Mutating a minibinder against ribosomal protein bL9

The target is bacterial large ribosomal subunit protein bL9: MEIILLDKIDNLGNVGDVVTVKPGYARNYLFPKGLAVRSSKRNIAFVEEKRKNIELKIAKEEQASQAIFDSLKNVEILMEVEVGENDKLFGSVTTMDLQKALNEQNIEIEKQDILLDNPIKSLGVYDIPIKVTSSLKQNIKVNVVKK

The starting minibinder is: GYPPEAYIVLMYMALKANGGDKLPKKIRELLADPNATVKEVEEAEKEFKEALKDKRVLRSFGKSKKEQEEDIKAILKIFKDAKKKAEELEAQ

Predicted complex (target, then binder):
Amino acid sequence: MEIILLDKIDNLGNVGDVVTVKPGYARNYLFPKGLAVRSSKRNIAFVEEKRKNIELKIAKEEQASQAIFDSLKNVEILMEVEVGENDKLFGSVTTMDLQKALNEQNIEIEKQDILLDNPIKSLGVYDIPIKVTSSLKQNIKVNVVKK
Amino acid sequence: GYPPEAYIVLMYMALKANGGDKLPKKIRELLADPNATVKEVEEAEKEFKEALKDKRVLRSFGKSKKEQEEDIKAILKIFKDAKKKAEELEAQ
Repeated sequence: MEIILLDKIDNLGNVGDVVTVKPGYARNYLFPKGLAVRSSKRNIAFVEEKRKNIELKIAKEEQASQAIFDSLKNVEILMEVEVGENDKLFGSVTTMDLQKALNEQNIEIEKQDILLDNPIKSLGVYDIPIKVTSSLKQNIKVNVVKK
Repeated sequence: GYPPEAYIVLMYMALKANGGDKLPKKIRELLADPNATVKEVEEAEKEFKEALKDKRVLRSFGKSKKEQEEDIKAILKIFKDAKKKAEELEAQ
């Protein structure tokens, strides 16, 4: 039985690969768990075309983004903030605040690419991942200090 | 067009390539679950639409704006159909 994988499976293949498996393995494991779909000539051609398109766009993005990746190396952002008692911020440092600080250093990064799980609410030094491409991340150092 | 299975593979590949496999695994599991609730399907659709705000995700769906829109419409129809199934199950 030919199938198209929806996930990487060791010793079988990667997402989008067309593989032949025993029908029982597909019916009793792969299909119920949503790990594969049945293949057809039409589905195989569609998936292959779309996979190639995705791979090409990612490769171009990575080539174009290498300079941005290198420019983020050793970046340090100094954030001067007002604090109350016990060094807690009256507000927080958000992705918008970090984006603005990066722009001041002539580094253009979209807010969604600044991987900050929660706004920063305390003083300190933070390593913040920046998504440069789908496969490429670079950390910046954010030093949050008072005044 | 193409059958839903082909668009599920496309969605999975595009999301994984740009954000890892957490979201695409969640959506795939929900779309394969005959007992997915209306709320679960709506939440997954909302997360998918939020992911589309990333231009890199959009570019993974096609070479042109028209092709991107066609592929995304097909995927959104899959969510719509899954929601209808969930509504019918909850009504009975």

All structures here are computed rather than measured, as is every judgment that a mutation strengthens, weakens or preserves binding.

The first round makes p.Glu67Gln in helix 5 of the binder, where the glutamate forms a salt bridge with target Lys50 but also lies near target Glu49. The variant's affinity is estimated to be lower than that of the starting design, which remains our reference. No reliable docked arrangement emerges. The amide removes an attraction and a repulsion together, so the cause is unclear.

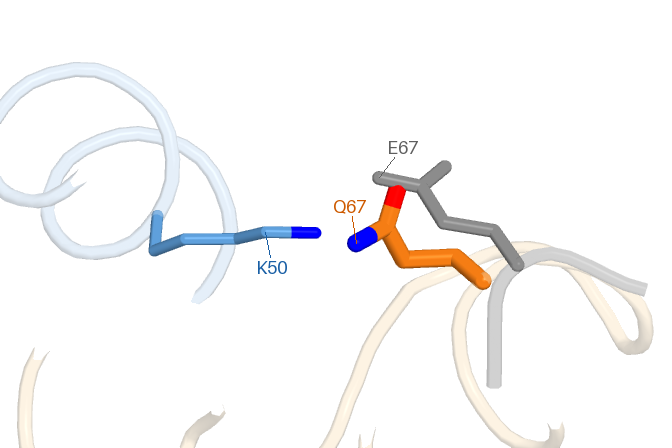
Binder p.Glu67Gln overlaid on the reference pose near target Lys50, with the old side chain gray, the new one orange and target residues blue. Each close-up shows one of several predicted models, with close polar atoms joined by dashes; the text goes by what most predictions agree on, which may be fewer bonds.

Next comes p.Asp54Glu/p.Arg59Lys. Binder Asp54, in a loop, sits near the like-charged target Asp113, while Arg59 in helix 4 rests against target Lys57 and pairs with Glu61. The double mutant is predicted to underperform the reference. Its placement is uncertain, and since both mutations preserve charge, side-chain shape or reach may matter, though we cannot say at which site.

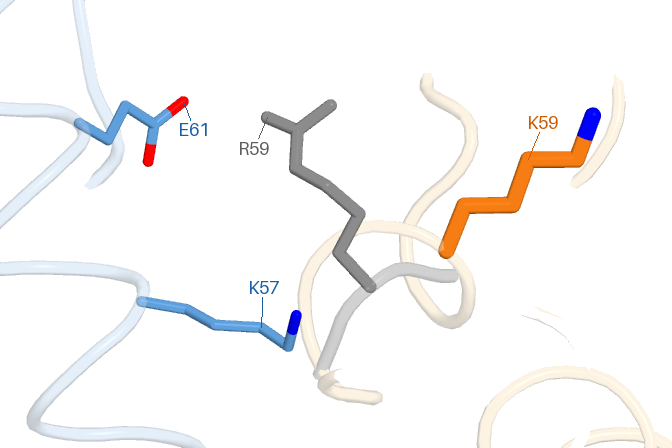
Binder p.Arg59Lys overlaid on the reference pose, with target Lys57 and Glu61.

In helix 3, p.Lys53Glu reverses the charge of a binder residue that only grazes target Gln112. If it is applied, binding is expected to go up, and this becomes the reference. Glu53 makes a main-chain hydrogen bond to Gln112, while binder Glu67 loses its salt bridge. A main-chain bond needs no particular side chain, so the benefit may be indirect.

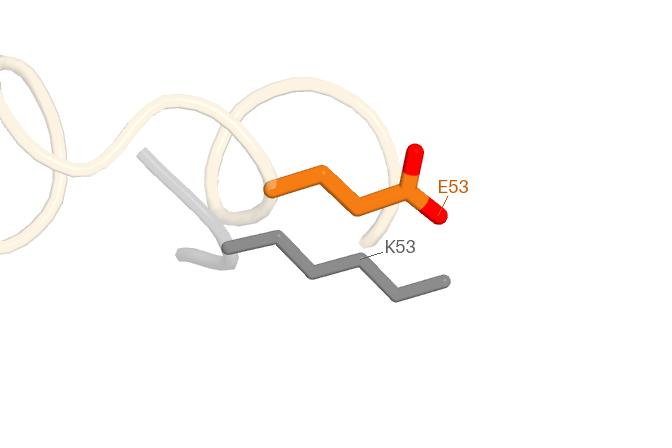
Binder p.Lys53Glu, with no target residue close enough to draw.

With p.Arg59Glu we return to helix 4, where the arginine now just brushes target Lys57. Following this mutation, the binder is predicted to bind more strongly, and Glu59 is carried forward. The contacts hardly explain it. Glu59 lies near the like-charged target Glu61, and although binder Glu67 regains Lys50, binder Asp54 and Arg56 give up links to target Lys131, Asp113 and Val132.

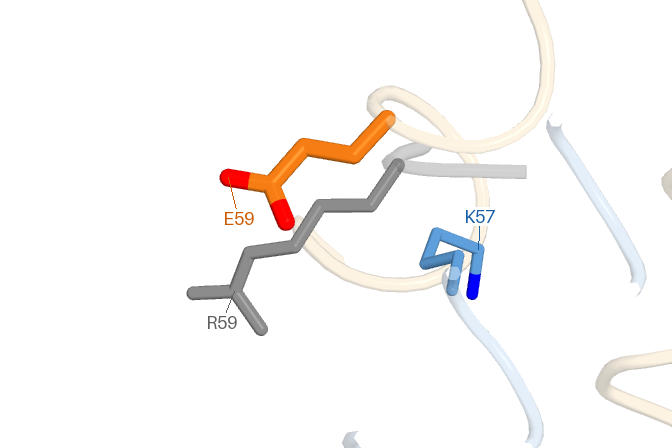
Binder p.Arg59Glu beside target Lys57.

In the same helix, p.Arg56Asp replaces a residue whose main chain hydrogen-bonds to target Lys57. Predicted recognition of the target is far poorer, and the complex cannot be placed with confidence. Arg56 paired with target Glu61 in the starting model, so a short acid here probably faces repulsion where a long cation could find a partner.

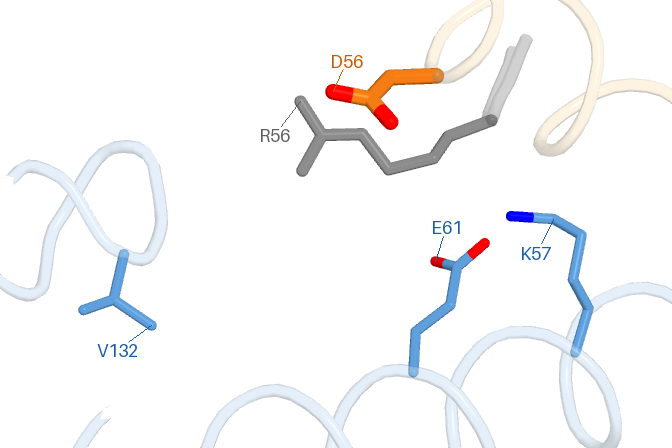
Binder p.Arg56Asp overlaid on the reference pose, with target Lys57, Glu61 and Val132.

One turn along, p.Ser60Glu changes a binder serine that hydrogen-bonds to target Lys57. This variant's affinity is estimated to be far below the reference's, with no dependable model of the complex. A neighboring lysine might seem to invite an acid, but target Ile54, Ile58 and Glu61 are also close, and I suspect a larger, charged group fits badly among them.

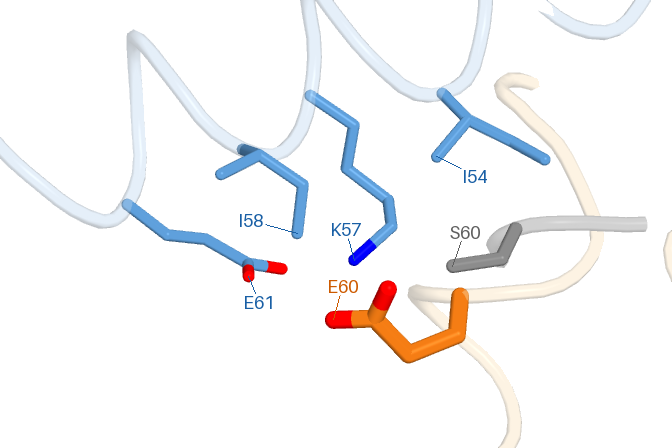
Binder p.Ser60Glu overlaid on the reference pose, with target Ile54, Lys57, Ile58 and Glu61.

The following round combines p.Glu5Arg/p.Arg56Tyr. Binder Glu5 in helix 1 leans on target Val37, and Arg56 has its main-chain bond to Lys57. The binder carrying both is predicted to underperform the reference badly, and its docking is unresolved. Losing Arg56 again coincides with a large drop, but the charge reversal at position 5 could also contribute.

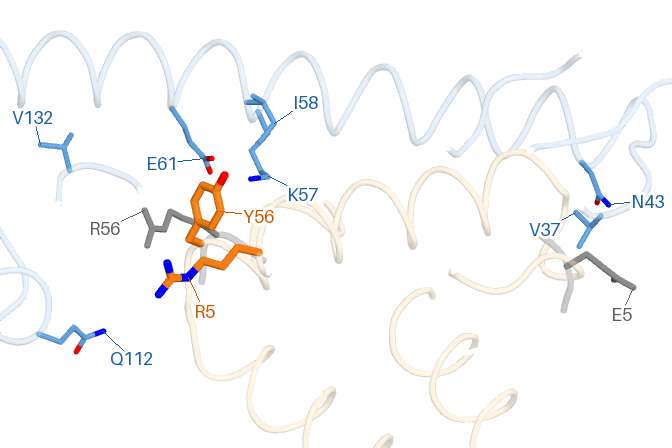
Binder p.Glu5Arg/p.Arg56Tyr overlaid on the reference pose, with target residues including Val37, Lys57 and Glu61.

In p.Pro3Glu/p.Glu67Asp, the binder's N-terminal loop changes where the proline touches target Asn43, along with the glutamate that pairs with Lys50. With both applied, binding is expected to go down. Glu3 keeps the Asn43 contact and adds a hydrogen bond, and a few contacts appear elsewhere, but the shorter Asp67 finds no lasting partner. Either lost reach or lost proline rigidity might be responsible.

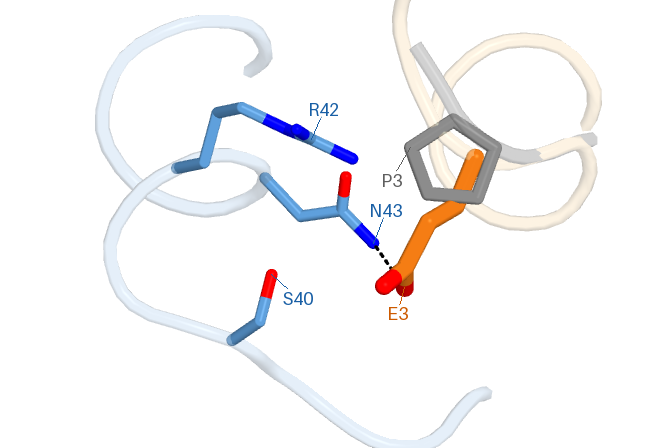
Binder p.Pro3Glu with target Ser40, Arg42 and Asn43.

Then comes p.Leu10Phe/p.Ser60Asp. Binder Leu10 in helix 1 lies against target Phe46 and Lys50, and Ser60 bonds to Lys57. After these mutations, the binder is predicted to bind much more weakly, with no trustworthy pose. The phenylalanine may crowd its site, but an acid at position 60 has already fared badly alone and could be enough.

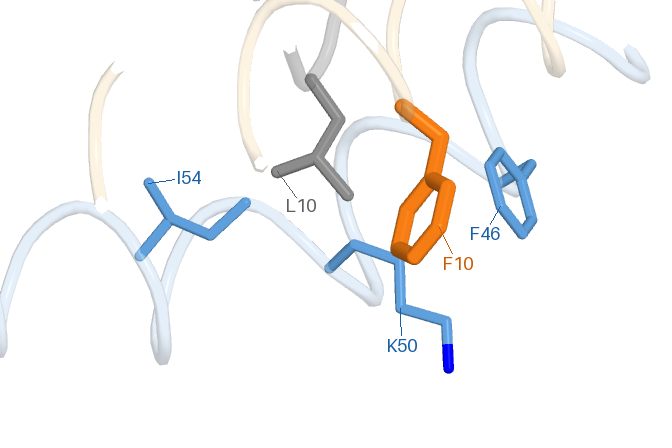
Binder p.Leu10Phe with target Phe46, Lys50 and Ile54.

The pair p.Ala14Val/p.Pro24Arg alters a helix 1 alanine that scarcely reaches target Ile54 and a helix 2 proline with no consistent target contact. Predicted recognition is better, and this variant becomes the reference. Val14 now packs against Ile54. Arg24 forms a salt bridge with target Asp7, hydrogen-bonds to the Leu6 backbone and lies along Val15. Some contacts shift elsewhere, with binder Ser60 gaining a main-chain bond to target Asn53. Both the added nonpolar bulk and the new cation suit their surroundings, and the credit cannot be divided.

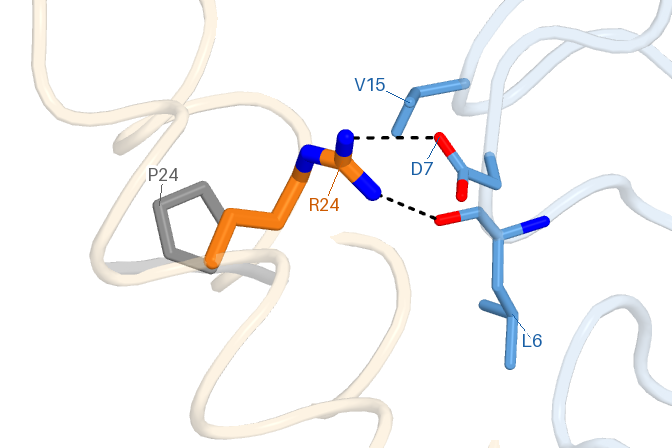
Binder p.Pro24Arg with target Leu6, Asp7 and Val15.

In p.Pro3Ser/p.Val9Asp, the proline against target Asn43 changes together with a helix 1 valine nestled among target Ile4, Leu6 and Val47. Affinity is estimated to be far lower than the reference's, and no convincing complex forms in the model. Burying a carboxylate in that hydrophobic patch is the likeliest cause, although the serine is not tested alone.

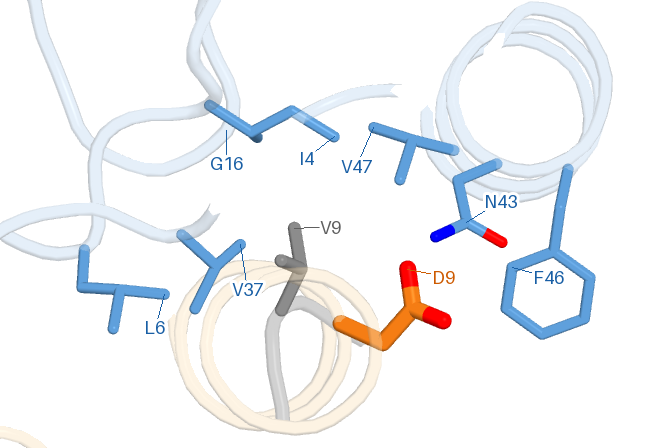
Binder p.Val9Asp overlaid on the reference pose, with target residues including Ile4, Leu6 and Val47.

The mutations p.Lys63Pro/p.Glu88Lys affect a binder loop lysine that skims target Asn53 and a helix 5 glutamate without a regular target partner. This binder is predicted to roughly match the reference, which we keep. The new residues are just as uninvolved, which probably explains the tolerance. Notably, the salt bridge from binder Glu67 to Lys50 is among the contacts lost without evident cost.

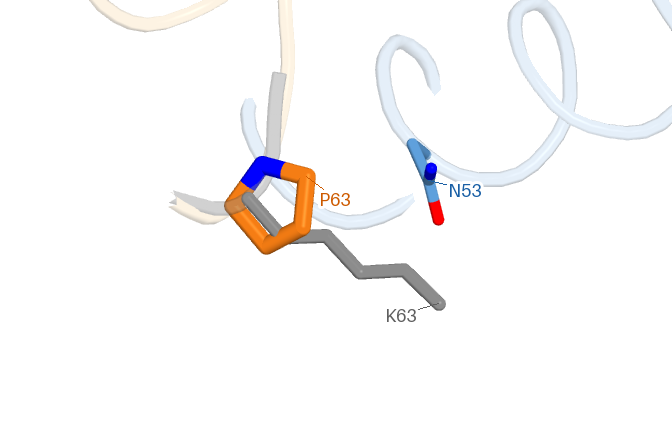
Binder p.Lys63Pro beside target Asn53.

With p.Glu67Ser, the side chain between target Lys50 and Glu49 is cut short. If this is applied, binding is expected to stay about flat, and the reference stands. Ser67 hardly meets Lys50, and binder Met13 and Ala17 lose some packing. The salt bridge therefore looks dispensable in this background, and its loss is a doubtful explanation for the earlier glutamine and aspartate results.

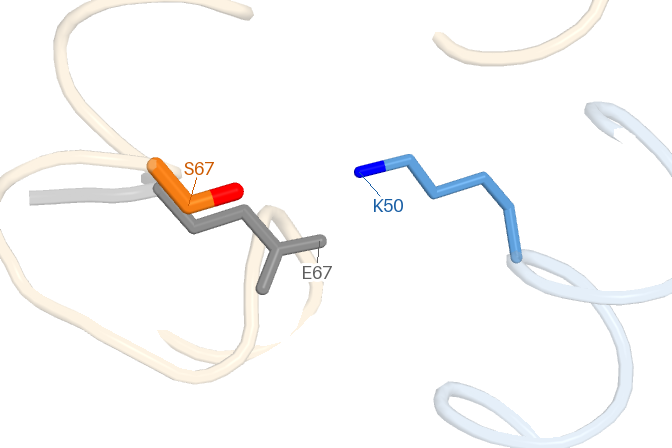
Binder p.Glu67Ser beside target Lys50.

Early in helix 1, p.Ala6Pro replaces an alanine resting on target Phe46. Following it, the binder is predicted to bind about as strongly as before, so it is not adopted. Pro6 touches both Phe46 and Asn43, while binder Gly1 and Tyr2 let go of Arg42, and Tyr2 of Phe46. Proline is often tolerated near a helix start, and the gains and losses may cancel.

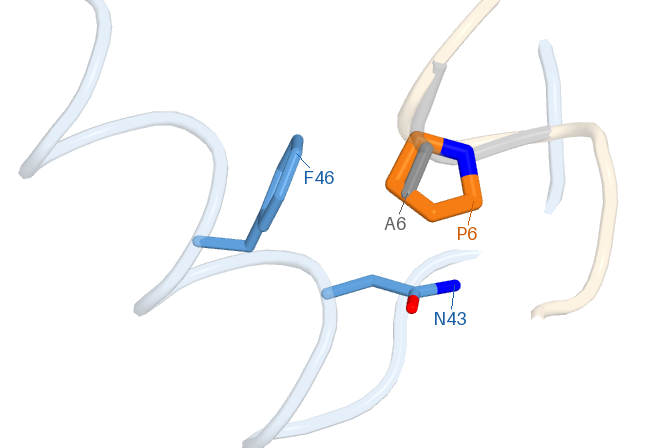
Binder p.Ala6Pro with target Asn43 and Phe46.

Helix 2 receives p.Arg24Lys/p.Ala32Asn. Binder Arg24 engages target Leu6, Asp7 and Val15, whereas Ala32 lies at the fringe of target Pro32, Lys33 and Gly34. Predicted recognition is essentially intact, and the reference is unchanged. Lys24 keeps only the Asp7 salt bridge, and binder Arg28 loses some packing, but Asn32 bonds to the Pro32 backbone and meets Gly34. Either the positive charge suffices at position 24 or the asparagine compensates.

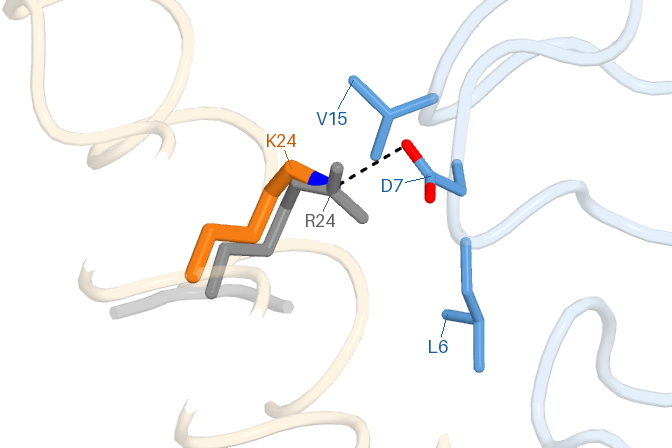
Binder p.Arg24Lys with target Leu6, Asp7 and Val15.

The round with p.Ile8Tyr/p.Arg28Tyr changes a helix 1 isoleucine against target Leu6 and a helix 2 arginine that pairs with target Asp7, bonds to the Lys33 backbone and contacts Leu6, Gly34 and Leu35. Affinity is estimated to be far lower than the reference's. Tyr8 makes little contact with Leu6. Tyr28 retains Leu6 and Gly34, bonding to the latter's backbone, but has no charge for Asp7, and binder Arg24 loosens too. The two rings probably disrupt this shared site, in proportions we cannot separate.

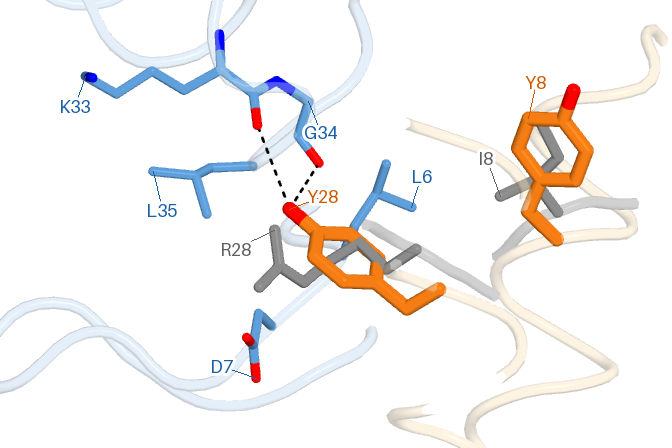
Binder p.Ile8Tyr/p.Arg28Tyr with target Leu6, Asp7, Lys33, Gly34 and Leu35.

In helix 1, p.Tyr12Glu replaces an aromatic ring lying on target Leu6. This binder is predicted to underperform the reference. Glu12 still touches Leu6, but binder Arg24 loses packing on Asp7 and Val15, and Arg28 its bond to Lys33. An acid is presumably a poor cover for leucine and may also draw the arginines away.

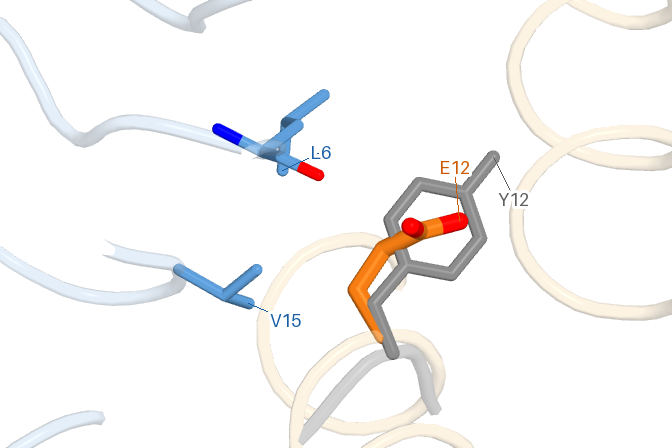
Binder p.Tyr12Glu with target Leu6 and Val15.

The best design overall carries p.Ala14Val/p.Pro24Arg/p.Lys53Glu/p.Arg59Glu. It is predicted to bind far better than the starting design, with a confidently modelled interface, and its sequence is: GYPPEAYIVLMYMVLKANGGDKLRKKIRELLADPNATVKEVEEAEKEFKEALEDKRVLESFGKSKKEQEEDIKAILKIFKDAKKKAEELEAQ

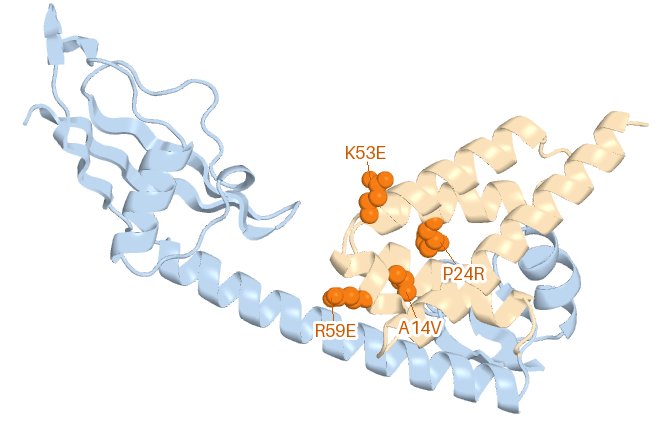
The whole final complex, with the target pale blue, the binder pale orange and side chains that differ from the start as orange spheres.

For this target, the predictions favor a largely nonpolar face on binder helix 1. Val9 sits among target Ile4, Leu6 and Val47, Ile8 and Tyr12 cover Leu6, Leu10 meets Phe46, and Met13, Val14 and Ala17 extend the packing to Ile54 and Ile58. Beside this face they favor long cations at binder positions 24 and 28 for target Asp7, Arg56 opposite target Glu61, and a small, neutral Ser60. Glutamates at binder positions 53 and 59 are also favored, for reasons the contacts leave unclear, while positions 6, 63 and 88 allow some latitude and position 67 gives mixed results. The predictions argue against acids at positions 12, 56 and 60 and, on the evidence of paired mutations only, against an acid at 9 or larger aromatic replacements at 8, 10 and 28.